Designing a minibinder against a Synechococcales nucleotidyltransferase

How does a small helical protein cover a greasy patch that is ringed with both kinds of charge? That is the problem posed by this site on a nucleotidyltransferase from Synechococcales. Nonpolar side chains lie along its helices among aspartates, glutamates and arginines, and a charge that is taken out of water generally needs a partner in return.

The target sequence: MTDGSSPLLDDLLAALERDSSKSQPLLQDPSQVDSELGRDLLDVICMQFLAIGEALKRFERQWPGLLQAEFPSVDWKGAMGFRDVIAHQYFDLDSEQVLLICEQSLPQRIAAVRALRQSQ

The starting binder, 93 residues long: MTKEKLEELADEILSAMEDMSLDKLKEVYEKMKSYVEAGEGEELKEVVDDLKEFIEEAKELAEKRGIDIQKPFLELFAYKGNPLDELEEIINQ

Computed backbone of the complex, before any changes:
């Protein structure tokens, strides 16, 4: 869309893709959430969601309304707000909610950010 | 400082978050500290102080728990003041 968005979009896409990649073993075998490996994967997933939320907040400040106007089917407010959920509930994290987002919401977010980055 | 330089610092902190890299965060801290020492970054003084405490606390937690730095790093970003939020307040005045 405009100049100045590419590094932020690169960071955003990298974090989204890392979330998608790190969630796959847990989506294929949810019983792994209680293992040492599964807890490590959840930590990485959560940190990426924190980074995603921060990147989205910065993007929204620089280009207000652009994400919603271009990609109205994506819940961008929910994506930004999930950072606050993690920050307040990290030690009691609902792994089922996190994995559901990875399975059902990430594909649309990744597609939207790829399309936006490509239009740069 | 210019908005462009502040945005670069914010991008570096975001990158350190994504990689969960204390080394990257230390590099940003030293860069910001040098701006303050040169008189260019007076608005960064609080951020530099808070980032220093963040880094020292992360190291201390990792040493005390006998674990790698990832868990203390995430814990601090989730609960303590996020250094990126402080810098973003400066950027947005």
């Amino acid at each position: 869309m405009t100049d100045g968005s590419s590094p932020l979009l690169d960071d955003l896409l990298a974090a989204l893709e890392r979330d998608s990649s790190k969630s796959q073993p847990l989506l294929q075998d949810p019983s792994q959430v209680d293992s040492e490996l599964g807890r490590d994967l959840l930590d990485v997933i959560c940190m990426q969601f924190l980074a995603i939320g921060e990147a989205l907040k910065r993007f929204e400040r620089q280009w207000p309304g652009l994400l919603q106007a271009e990609f109205p089917s994506v819940d961008w407010k929910g994506a930004m707000g999930f950072r606050d959920v993690i920050a307040h509930q990290y030690f009691d994290l609902d792994s089922e909610q996190v994995l559901l987002i990875c399975e059902q919401s990430l594909p649309q977010r990744i597609a939207a950010v790829r399309a936006l980055r490509q239009s740069q | 400082m210019t908005k462009e330089k502040l945005e670069e610092l914010a991008d570096e902190i975001l990158s350190a978050m994504e990689d969960m890299s204390l080394d990257k965060l230390k590099e940003v801290y030293e860069k910001m500290k040098s701006y303050v020492e040169a008189g260019e970054g007076e608005e960064l003084k609080e951020v530099v102080d808070d980032l220093k405490e963040f880094i020292e606390e992360a190291k201390e937690l990792a040493e005390k728990r006998g674990i790698d730095i990832q868990k203390p790093f995430l814990e601090l970003f989730a609960y303590k003041g996020n250094p990126l939020d402080e810098l973003e307040e400066i950027i947005n005045q």

All structures here are models, and every effect on binding is a computed estimate that no experiment has tested. At the start, the binder meets the target mainly through helices 1, 4 and 5. Each variant is made from the running best and compared with it, beginning with the starting design. Mutations are always in the binder.

Q: E18, on helix 1, lies against target D11 and A15, and loop residue N82 hydrogen-bonds to target E54. Do E18→M and N82→S make the association less stable?

A: Yes, it is predicted to be less stable, so the starting design stays. The variant cannot be placed reliably. Losing the hydrogen bond may outweigh any relief from separating two acids, but the two effects are entangled.

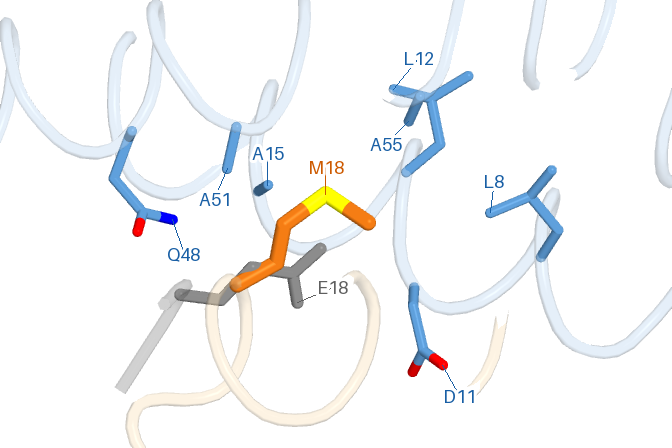
E18→M, with the old side chain in gray, the new one in orange, and target residues including D11, A15 and Q48 in blue. The close-ups each come from a single predicted structure, whose polar contacts are dashed; the description keeps to bonds found in a majority of the models.

Q: E7, on helix 1, forms a salt bridge with target R58 and a hydrogen bond with target Q62. E89, on helix 5, has no lasting contact. In what direction, if any, would E7→D and E89→D move binding?

A: Upward, by prediction, and this becomes the running best. The shorter D7 keeps the bridge but no longer reaches target Q62, and binder E88 stops packing against target R61. These contacts do not explain the gain.

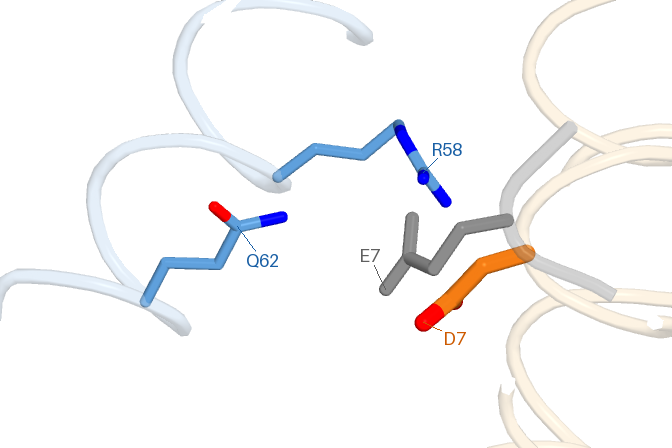
E7→D beside target R58 and Q62.

Q: D7 pairs with target R58, while L14, further along helix 1, rests on target A51 and A55. Do D7→Y and L14→Y render the binder less effective?

A: Yes, far less effective in the prediction, with no dependable placement. Tyrosine cannot replace the charge at 7, and its ring may be too large for the space over the two alanines.

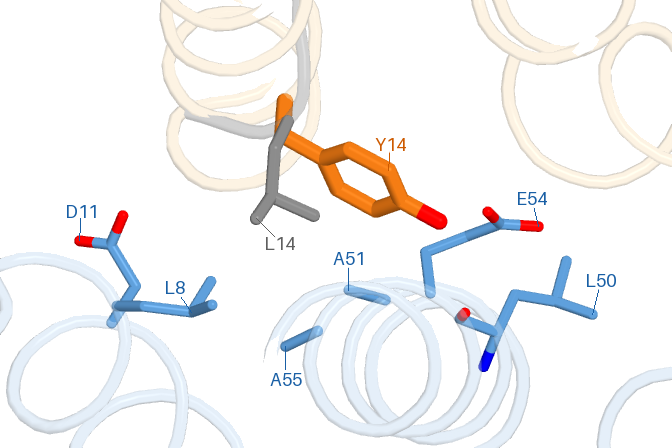
L14→Y overlaid on the earlier pose, near target A51, E54 and A55.

Q: L74, on helix 4, nestles among target D43, C46, M47, L50 and Y90. A10, on helix 1, grazes target R58, and V28, on helix 2, has no steady contact. Do A10→K, V28→L and L74→I destabilize the association?

A: Yes, predicted stability falls sharply, and the binding geometry is uncertain. Isoleucine branches closer to the backbone and may fit leucine's niche poorly, or the new lysine may repel target R58.

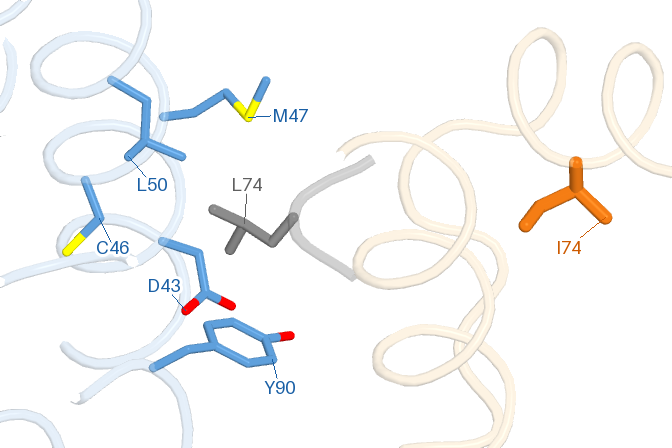
L74→I overlaid on the earlier pose, among target D43, C46, M47, L50 and Y90.

Q: On helix 4, F77 lies against target M47, and A78 against target A87. Which way, if any, would F77→H and A78→Y move binding?

A: Steeply downward, in a prediction that yields no trustworthy arrangement. The more polar histidine is plausibly a poorer partner for methionine, and a rigid tyrosine may be hard to accommodate beside it.

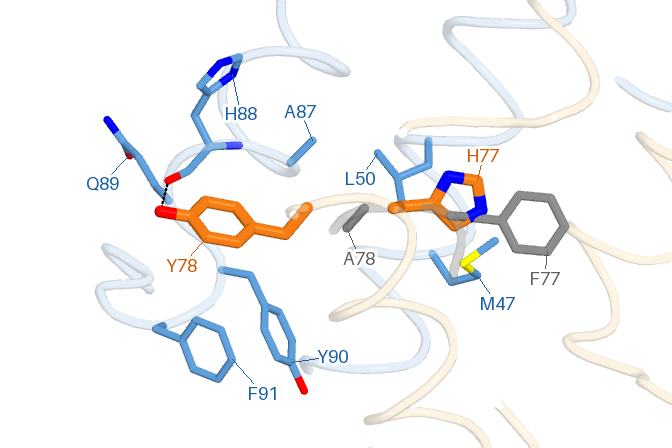
F77→H and A78→Y with target M47, L50, A87 and Y90.

Q: K71, on helix 4, forms a salt bridge with target D43, A78 touches target A87, and K45, on helix 3, has no regular target partner. Do K45→E, K71→F and A78→K make the binder less effective?

A: Yes, it is expected to be less effective, and its position is unresolved. Possible costs are the lost charge pair and a lysine introduced beside a largely nonpolar surface.

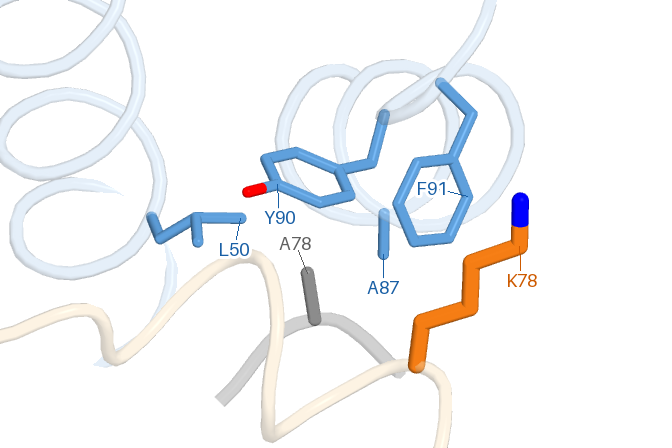
A78→K overlaid on the earlier pose, near target L50, A87, Y90 and F91.

Q: Binder D7 and K71 pair with target R58 and D43, respectively, and L74 fills the niche by target M47. Do D7→Y, K71→H and L74→W make the complex less stable?

A: Yes, much less stable as modelled, with no clear docking. Two salt bridges are put at risk together, and tryptophan may overfill the niche.

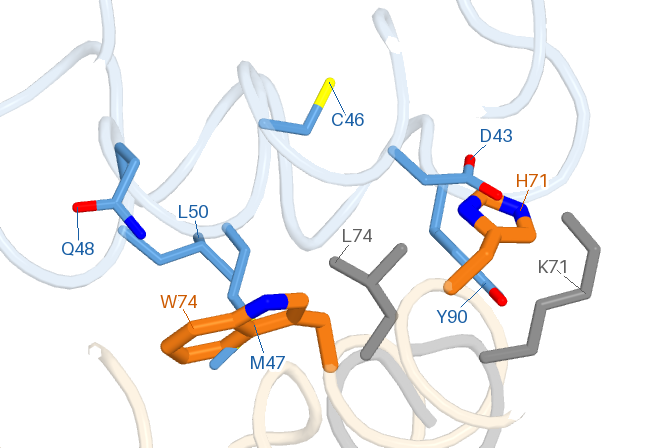
L74→W and K71→H overlaid on the earlier pose, with target D43, M47 and Y90.

Q: L14 covers target A51 and A55, and K71 faces target D43. Where, if anywhere, would L14→R and K71→E take binding?

A: Far downward, by prediction. No reliable structure emerges, but chemistry suggests two problems: arginine brings charge onto a nonpolar patch, and glutamate puts one acid opposite another.

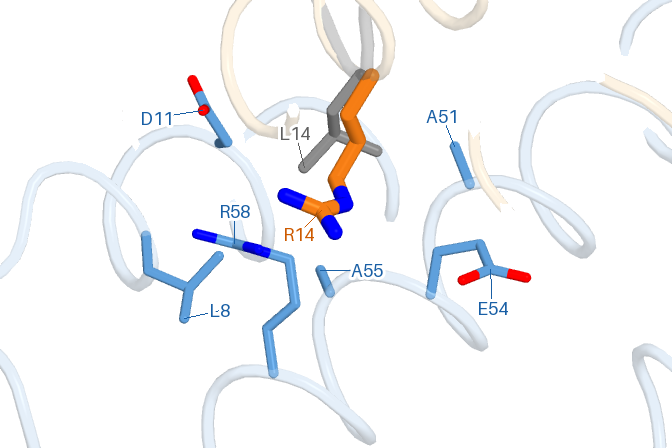
L14→R overlaid on the earlier pose, near target A51, A55 and R58.

Q: E18 sits against target A15, A51 and the like-charged D11, with backbone hydrogen bonds to target R18 and Q48. Binder D89 has no steady contact. Do E18→V and D89→E leave the binder less effective?

A: No, it is predicted to be far more effective, and this becomes the running best, with 89 back to its starting glutamate. V18 keeps the backbone bonds and the packing against target D11 and A15. Binder D19 loses its bridge to target R18, and L74 its contact with target D43. Relief of acid–acid repulsion is a likely reason for the gain, although valine is not tested alone. Methionine also removed that charge, in a variant that fared worse, so size or the accompanying mutation may matter.

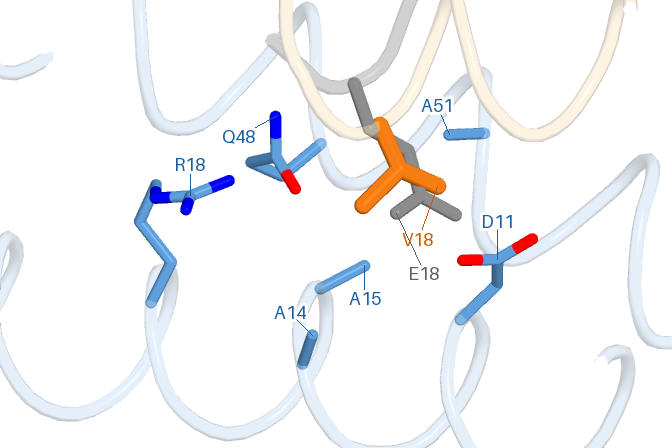
E18→V with target D11, A15, R18 and Q48.

Q: The binder's own D11, on helix 1, bridges to target R58, and K71 to target D43. Do D11→W and K71→R loosen the association?

A: Yes, greatly, according to the prediction, and no convincing pose remains. Because arginine preserves the charge at 71, suspicion falls mainly on trading an acid for a bulky ring at 11.

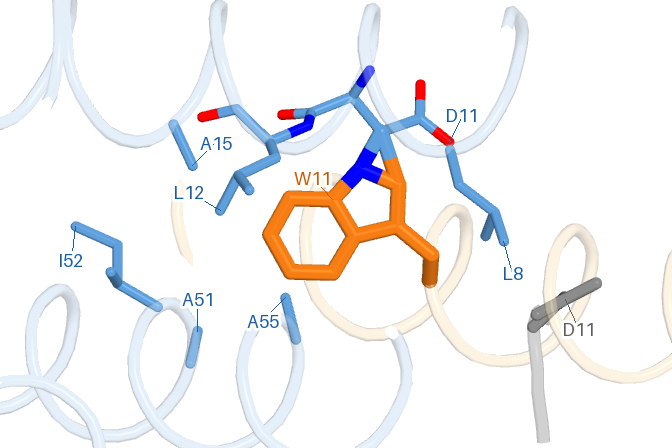
Binder D11→W with target L8, D11, A51 and A55.

Q: L14 still rests on target A51 and A55, while A78 now only brushes target A87. How, if at all, would L14→S and A78→G shift binding?

A: Strongly downward in the model. The binder adopts a different pose, with S14 against target L8 and G78 making no lasting contact. Serine probably leaves too little nonpolar surface to hold helix 1 in place, and glycine may weaken helix 4.

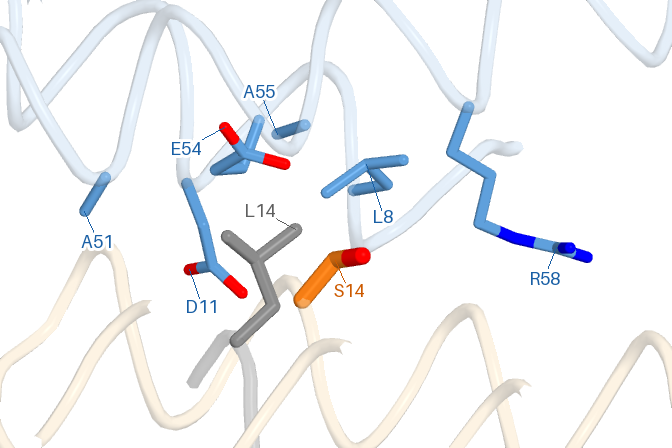
L14→S with target L8, A51 and A55.

Q: D7 now pairs with target R58 and R61, and V18 lies against target D11 and A15. Do D7→Q and V18→N make the binder less effective?

A: Yes, predicted binding is much poorer, and the new contacts cannot be read with confidence. Glutamine gives up the attraction to the arginines, while asparagine may be too polar for valine's place.

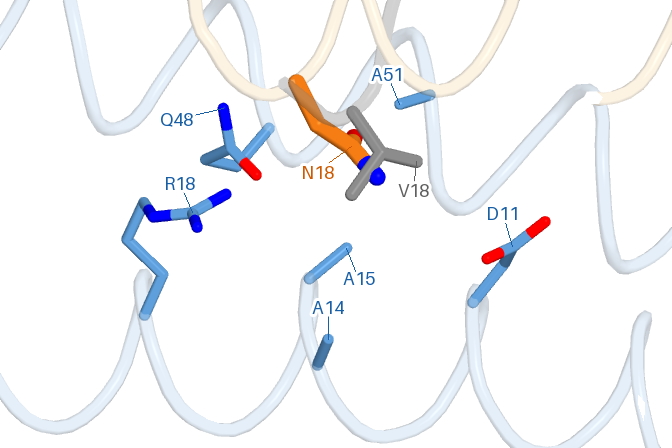
V18→N with target D11, A15, R18 and Q48.

Q: D7 engages those same two arginines, and E75, on helix 4, leans on target Y90. Do D7→A and E75→W make the association less stable?

A: Yes, far less stable by computation. A7 scarcely reaches target R58, while W75 lies against target Y90. Binder K3 moves away from the like-charged target R61, but apparently neither that nor the new ring makes up for the missing salt bridges.

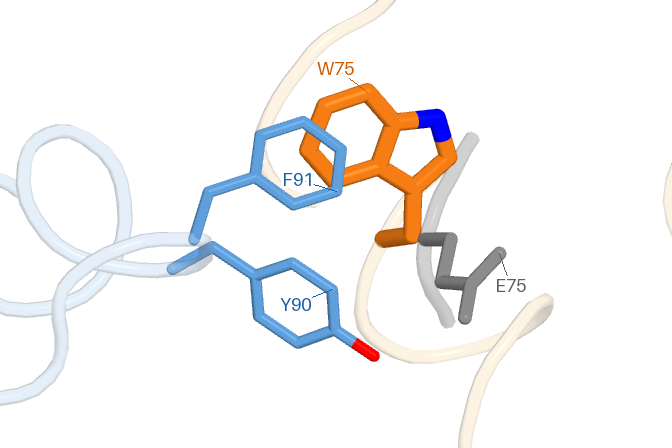
E75→W beside target Y90 and F91.

Q: Loop residue D68 has no steady contact, A78 grazes target A87, and I91, on helix 5, skims target R58 and R61. In what direction, if any, would D68→K, A78→M and I91→E move binding?

A: Sharply upward, by prediction, and all three mutations enter the running best. K68 forms a salt bridge with target D40, M78 packs against target A87 and Y90, and E91 has no lasting partner. Binder Q70 gains a hydrogen bond to the backbone of target D40, and both Q70 and L74 now touch target D43. The bridges from D7 to target R61 and K71 to target D43 disappear, as does K3's proximity to target R61. Flexible, nonpolar methionine may suit 78 in a way that tyrosine, lysine and glycine do not, but the new charge pair could matter as much.

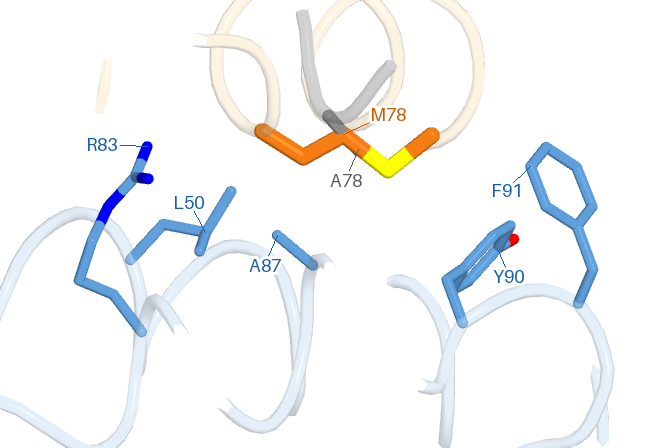
A78→M with target L50, A87, Y90 and F91.

Q: Loop residue M20 touches target V44 and M47. Binder L74 and F77 also press on that methionine, and F77 has a backbone hydrogen bond with target R83. Do M20→E, L74→E and F77→L render the binder less effective?

A: Yes, it is expected to bind far less well, and it finds no settled position. Burying two carboxylates against the greasy center of the site is probably costly, and leucine offers less surface than phenylalanine.

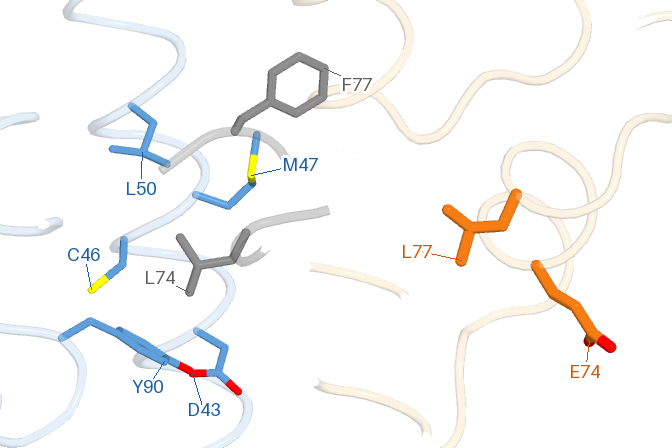
L74→E and F77→L overlaid on the earlier pose, with target D43, M47, L50 and Y90.

Q: Binder D11 pairs with target R58, and L14 covers target A51 and A55. Do D11→L and L14→K destabilize the complex?

A: Yes, modelled stability drops a long way, leaving the pose in doubt. The likely trouble is a reversed pattern, with a nonpolar group facing arginine and a charge facing the alanines.

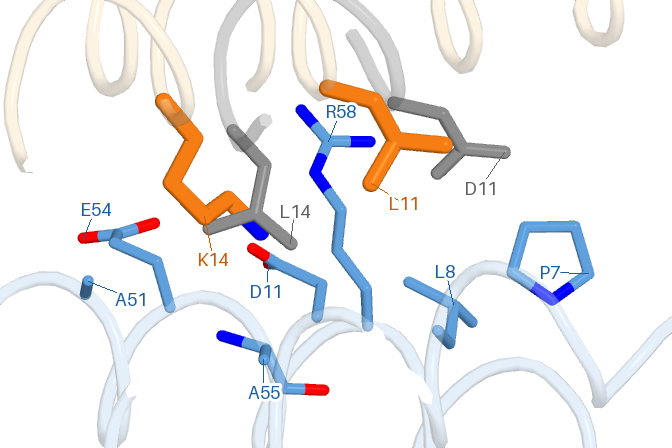
L14→K and binder D11→L with target A51, E54, A55 and R58.

Q: Binder D11 holds its bridge to target R58, and V18 sits against target D11 and A15. Which way, if any, would D11→Q and V18→W move binding?

A: Far downward, in the prediction. W18 spreads onto target A51, I52 and A55 but loses the backbone bond to target R18, and Q11 only brushes target L8 and R58. Elsewhere, binder K71 regains its bridge and M78 adds packing, while D7, Q70 and L74 each give up a contact. The broader packing seemingly cannot repay the lost salt bridge at 11 and the rearrangement around it.

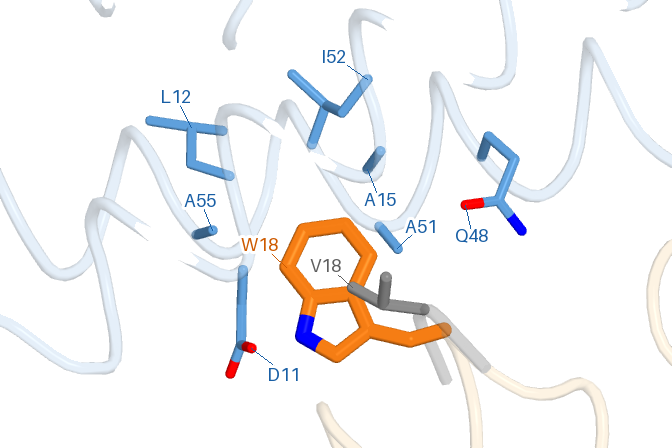
V18→W with target D11, A15, A51, I52 and A55.

The overall best design carries E7→D, E18→V, D68→K, A78→M and I91→E. It is predicted to bind far better than the start, and its interface is modelled with confidence.

Its sequence: MTKEKLDELADEILSAMVDMSLDKLKEVYEKMKSYVEAGEGEELKEVVDDLKEFIEEAKELAEKRGIKIQKPFLELFMYKGNPLDELEEIENQ

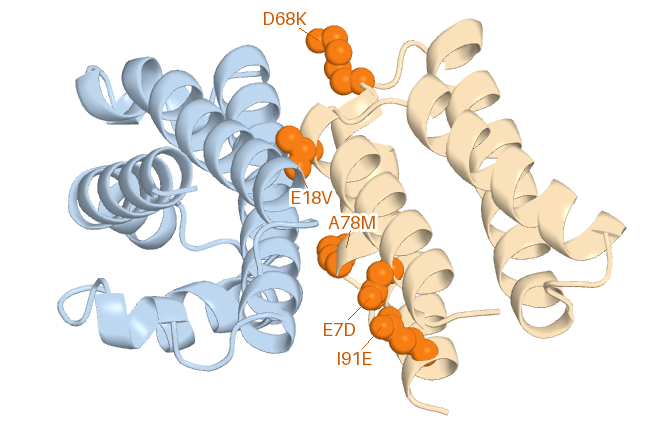
The whole final complex, with the target in pale blue, the binder in pale orange, and side chains that differ from the start as orange spheres.

So what does this target want from a binder? The predictions favor a nonpolar center, with binder M17, M20, F73, L74 and F77 gathered around target M47. Beside it they favor nonpolar side chains of moderate size: leucine at 14 over target A51 and A55, valine at 18 against target D11 and A15, and methionine at 78 reaching target A87 and Y90. At the edges they favor complementary charges, with aspartates at 7 and 11 facing target R58 and lysine at 68 facing target D40, whose backbone also bonds to binder Q70.

Because the mutations come in groups, advice on any one position is an inference. With that caution, the predictions argue against removing the acids at 7 and 11, putting charged or polar groups at 14, 74 or 77, and crowding 14, 18, 74 or 78 with large aromatic rings.